# Mutating a nanobody against 6-carboxy-5,6,7,8-tetrahydropterin synthase

The target is 6-carboxy-5,6,7,8-tetrahydropterin synthase from Jeotgalicoccus.

Target sequence: MNINDVKPPAEFKYFEEQVTIHKHFSFICDNRIFFSNTAFKDLKNHHYSFSIEISSPVNALGLATDFHLIDKIYDEEIGIKLDNCLLNETLPEMNTTAENISYWLFEELSARLPENDVLLKVTLYENPRQGVTITKQMTLHKFT

Starting nanobody, numbered sequentially along the chain: EVQLVESGGGLVQAGGSLRLSCVASGISIGNDLVAWYRQPPGNERDWVATIESSGTKYADSVKGRFTVSRDNAKNTLYLQMNSLEPEDTATYYCWDMNNGIWGQGTLVTVSS

All structures and binding effects here are computed, and none has been measured.

## Round 1: N98L

The nanobody's Asn98, in CDR3, lies against the target's His24 and hydrogen-bonds to it. Changing it to leucine is expected to reduce affinity, and the mutant cannot be placed reliably on the target. Leucine is similar in size but has no polar group, so this spot may favor a polar side chain. The starting design remains the running best.

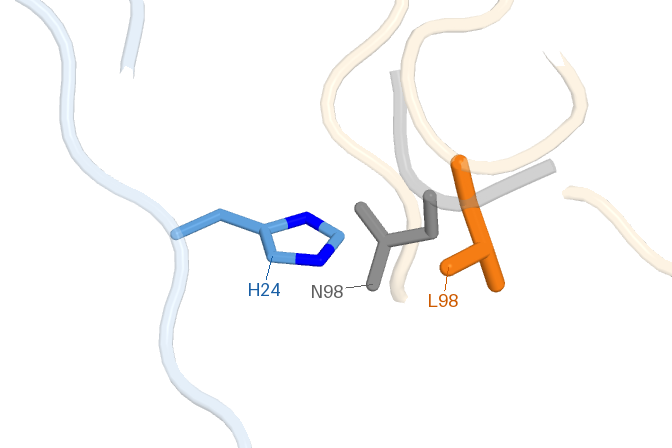
N98L beside target His24, with the old side chain in gray, the new one in orange and target residues in blue. Each close-up shows one of several predicted models, with close polar atoms joined by dashes; only those that persist from model to model count as bonds in the text.

## Round 2: K57L and M97T

In CDR2, Lys57 rests on the target's Ile28. In CDR3, Met97 reaches across target strand residues His24, Ser49, Phe50, Ser51 and Tyr125. Together, the mutations are expected to reduce affinity and are dropped. The binding mode becomes uncertain. Threonine is probably too short to span methionine's patch, though losing the lysine could also matter.

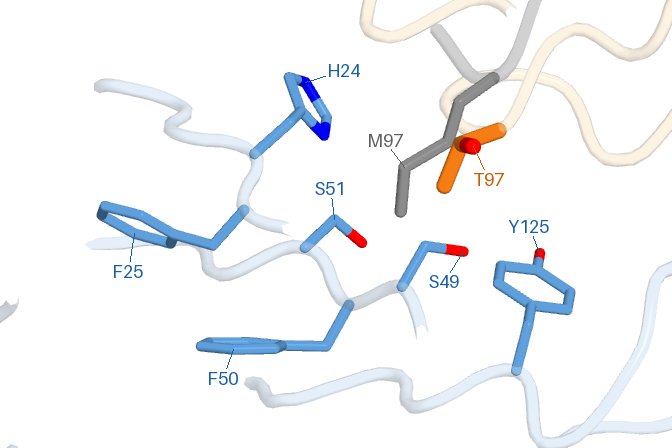
M97T with target His24, Phe25, Ser49, Phe50, Ser51 and Tyr125.

## Round 3: L33F and A59S

Leu33 of CDR1 sits against the target's His24 and Phe25, while Ala59 of CDR2 only grazes target Asn45. Reduced affinity is expected for this pair, and no dependable complex emerges. A rigid phenyl ring may crowd the space that leucine fills, but the serine's effect cannot be separated out.

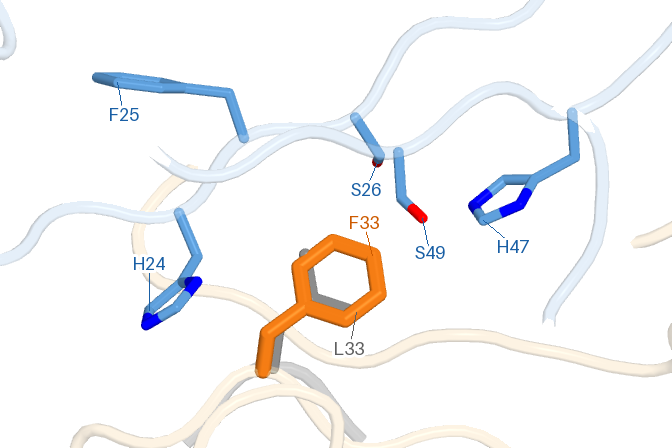
L33F among target His24, Phe25, Ser26, His47 and Ser49.

## Round 4: M97T and N98I

These mutations replace adjacent CDR3 residues, both of which touch the target's His24. The combination is expected to reduce affinity, leaving the nanobody's position unresolved. Shortening Met97 and making position 98 nonpolar are both plausible causes, and each echoes an earlier round.

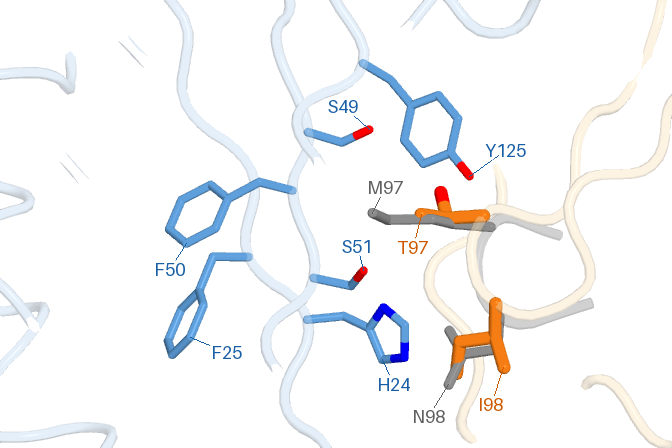
M97T and N98I with target His24, Phe25, Ser49, Phe50, Ser51 and Tyr125.

## Round 5: N98T

Threonine replaces the asparagine that hydrogen-bonds to target His24. Affinity is expected to stay about the same, so the running best keeps Asn98. Thr98 only brushes the histidine and makes no hydrogen bond to it. That bond therefore seems dispensable, and the trouble with leucine may lie in its nonpolar bulk.

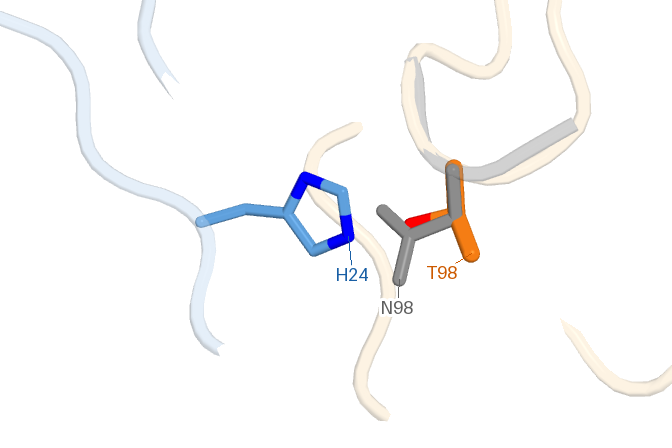
N98T next to target His24.

## Round 6: L33M and K57Y

Methionine replaces Leu33, which touches target His24 and Phe25, and tyrosine replaces Lys57, which touches target Ile28. The expected result is reduced affinity, with no trustworthy arrangement of the two chains. A more flexible residue at 33 or a bulky, uncharged ring at 57 could be responsible.

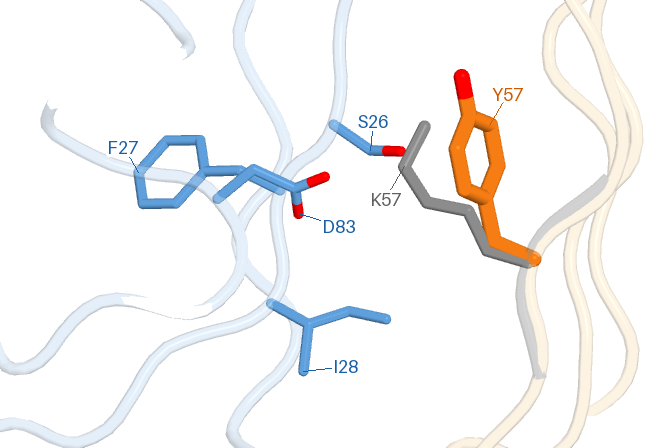
K57Y, overlaid on the earlier design's pose, near target Ser26, Phe27, Ile28 and Asp83.

## Round 7: L33R

Leu33 alone changes, putting arginine where leucine meets the target's His24 and Phe25. This mutation is expected to reduce affinity, and its contacts cannot be assigned with confidence. A long, charged side chain probably suits this close packing poorly, since burying a charge without a partner is costly.

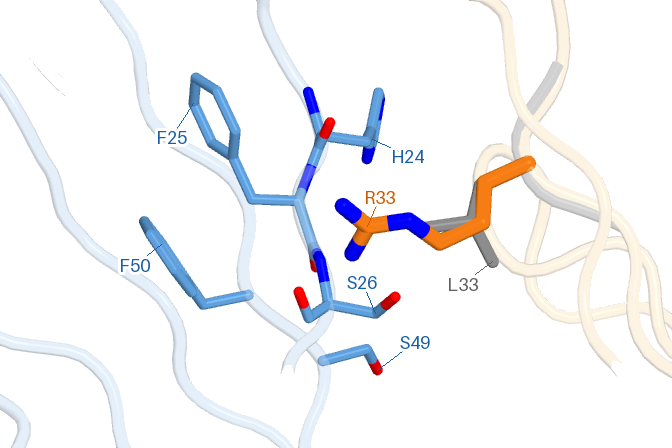
L33R, overlaid on the earlier design's pose, with target His24, Phe25, Ser26, Ser49 and Phe50.

## Round 8: L33T and E52L

L33T shrinks the side chain against target His24 and Phe25, while E52L replaces a CDR2 glutamate that hydrogen-bonds to target Ser26. The double mutant is expected to have reduced affinity and finds no convincing fit. Threonine offers less nonpolar surface and leucine cannot make the hydrogen bond, so either could contribute.

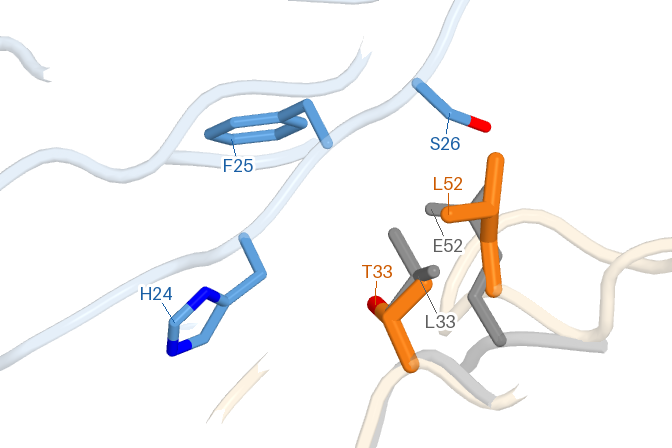
E52L and L33T, overlaid on the earlier design's pose, beside target His24, Phe25 and Ser26.

## Round 9: L33Q

Glutamine, polar but uncharged, takes Leu33's place against target His24 and Phe25. It too is expected to reduce affinity, and the geometry of the complex is unclear. Together with the arginine result, this suggests that the site prefers leucine's nonpolar character or its shape. The starting design is still the running best.

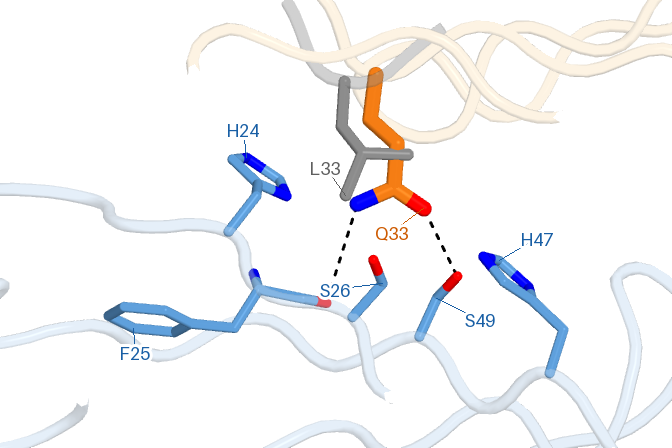
L33Q among target His24, Phe25, Ser26, His47 and Ser49.

## Round 10: S54R

Ser54 of CDR2 has no lasting contact with the target. Replacing it with arginine is expected to enhance affinity, and the mutant becomes the running best.

Arg54 reaches a target helix, where it lies against Tyr74 and forms a salt bridge with Asp75. Arginine's length and positive charge likely let it engage an aromatic and acidic surface that serine cannot reach. As the only mutation, it can take the credit.

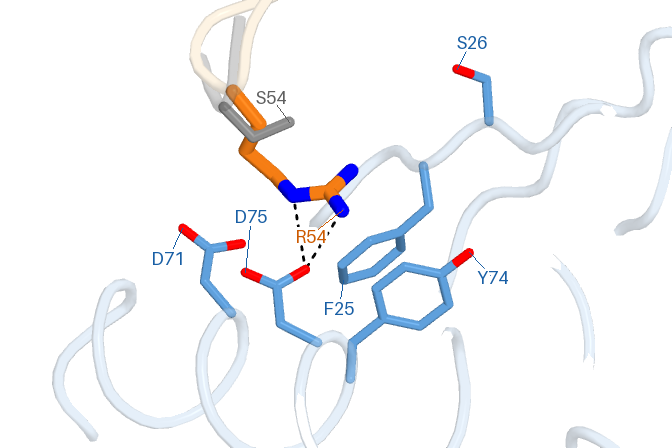
S54R with target Phe25, Ser26, Asp71, Tyr74 and Asp75.

## Round 11: V34L and S53K

Neither Val34 in CDR1 nor Ser53 in CDR2 touches the target consistently. Enhanced affinity is expected from the pair, and both mutations join the running best.

Lys53 lies against the target's Asp71 and forms a salt bridge with it, and Arg54 now pairs with Asp71 as well. Leu34 still makes no regular contact. More positive charge facing the acidic helix is the likeliest explanation, although an indirect effect of Leu34 remains possible.

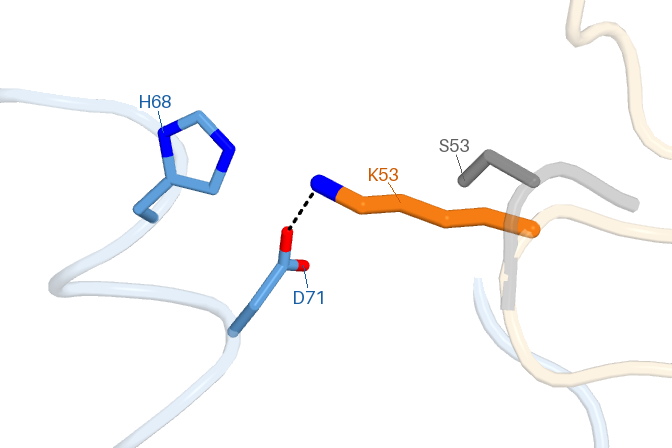
S53K near target His68 and Asp71.

## Round 12: E52D and G100K

E52D shortens the glutamate that hydrogen-bonds to target Ser26. G100K adds a side chain at a CDR3 position with no stable target contact. These mutations are expected to enhance affinity, so both are carried forward.

Asp52 only skims Ser26, and Lys100 has marginal contact with target His24 and Tyr125. A salt bridge that the nanobody's Lys57 makes to target Asp83 in the previous design also disappears. The contacts do not explain the gain.

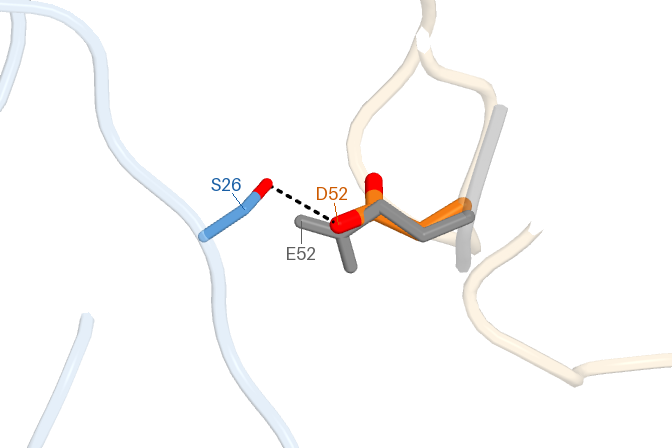
E52D beside target Ser26.

## Round 13: R54S and K100G

Both positions revert to their starting residues. In the running best, Arg54 touches target Phe25 and Tyr74 and forms salt bridges with Asp71 and Asp75, while Lys100 just reaches His24 and Tyr125. The reversal is expected to reduce affinity greatly and is discarded.

Neither Ser54 nor Gly100 holds on to the target, and the nanobody's Lys57 loses contact with target Phe27. Given round 10, removing the arginine probably accounts for much of the loss, though Lys100 may contribute.

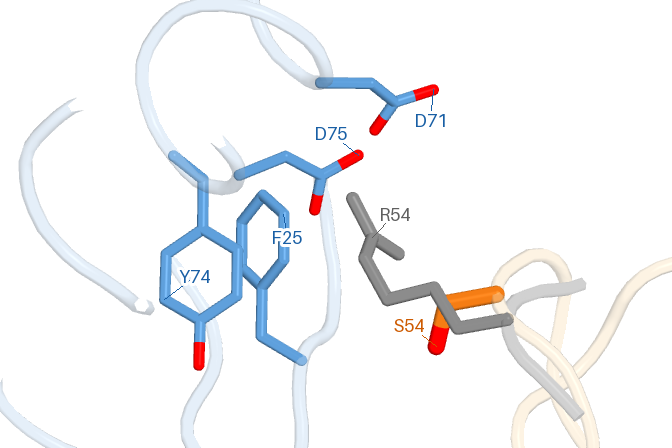
R54S with target Phe25, Asp71, Tyr74 and Asp75.

## Round 14: K57R and W95H

Lys57 now rests on target Phe27 and Ile28, and Trp95 of CDR3 lies against target Pro128. A large reduction in affinity is expected when both change, and no reliable binding mode is found. Histidine gives the proline a much smaller ring to stack on, while arginine keeps lysine's charge but has a broader tip. Either could disturb the fit.

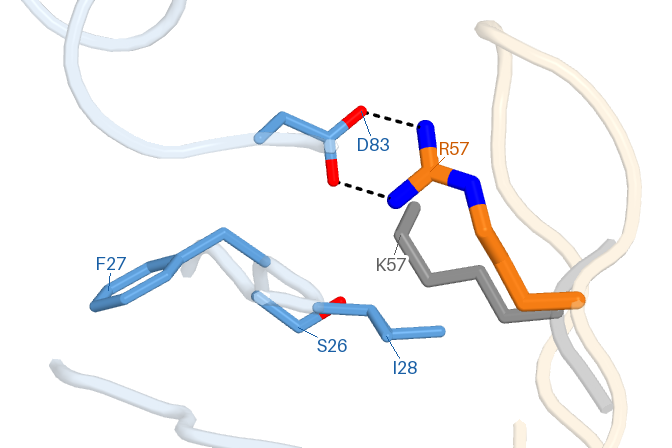
K57R near target Ser26, Phe27, Ile28 and Asp83.

## Round 15: L33I and R54S

In the running best, Leu33 contacts target His24, Phe25 and Ser26, and Arg54 pairs with the helix aspartates. Swapping in isoleucine and serine is expected to reduce affinity sharply, so neither is kept.

Ile33 retains His24 and Phe25 but loses Ser26, and Ser54 makes no sustained contact. Both designs that remove Arg54 fare much worse, which points toward the arginine, but isoleucine's own effect remains unknown.

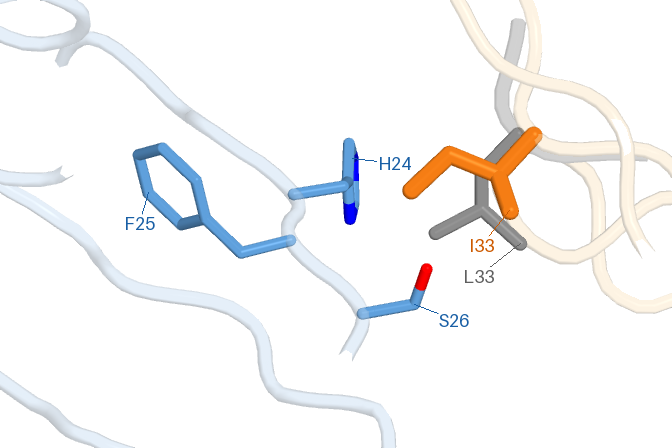
L33I against target His24, Phe25 and Ser26.

## The best design

The overall best comes from round 12 and carries V34L, E52D, S53K, S54R and G100K. Its interface is modelled with confidence, and its predicted affinity is far higher than that of the starting nanobody.

Final sequence: EVQLVESGGGLVQAGGSLRLSCVASGISIGNDLLAWYRQPPGNERDWVATIDKRGTKYADSVKGRFTVSRDNAKNTLYLQMNSLEPEDTATYYCWDMNNKIWGQGTLVTVSS

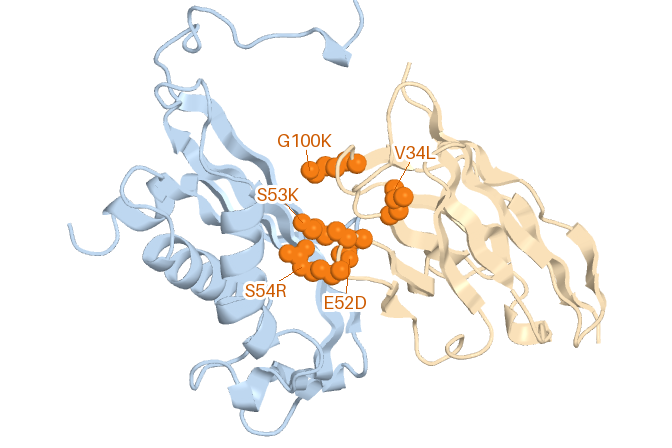
The whole final complex, with the target in pale blue, the nanobody in pale orange and side chains that differ from the start as orange spheres.

## What this target wants from a binder

The predictions favor long, positively charged side chains facing the target helix that bears Asp71, Tyr74 and Asp75. The clearest evidence is for arginine at nanobody position 54. Lysine at 53 appears to help, even with the target's Lys23 nearby.

On the target's strands, they favor keeping the nanobody's Leu33 against His24, Phe25 and Ser26, Met97 across His24, Ser49, Phe50 and Tyr125, and Lys57 on Phe27 and Ile28. Trp95 supplies a large ring against target Pro128. Positions 57, 95 and 97 change only alongside other mutations, so their individual importance is less certain. Position 98 accepts a small polar residue, either asparagine or threonine.

Other nanobody contacts go untested. Tyr37 and Trp102 flank target Pro128, Trp47 lies on Ile28 and His47, Thr50 hydrogen-bonds to His47, and Asp60 and the Tyr58 backbone hydrogen-bond to Asn45.

The predictions argue against arginine or glutamine at 33, leucine at 98 and, more tentatively, smaller side chains at 95 and 97. Above all, they favor preserving the existing packing while adding positive charge toward the acidic helix.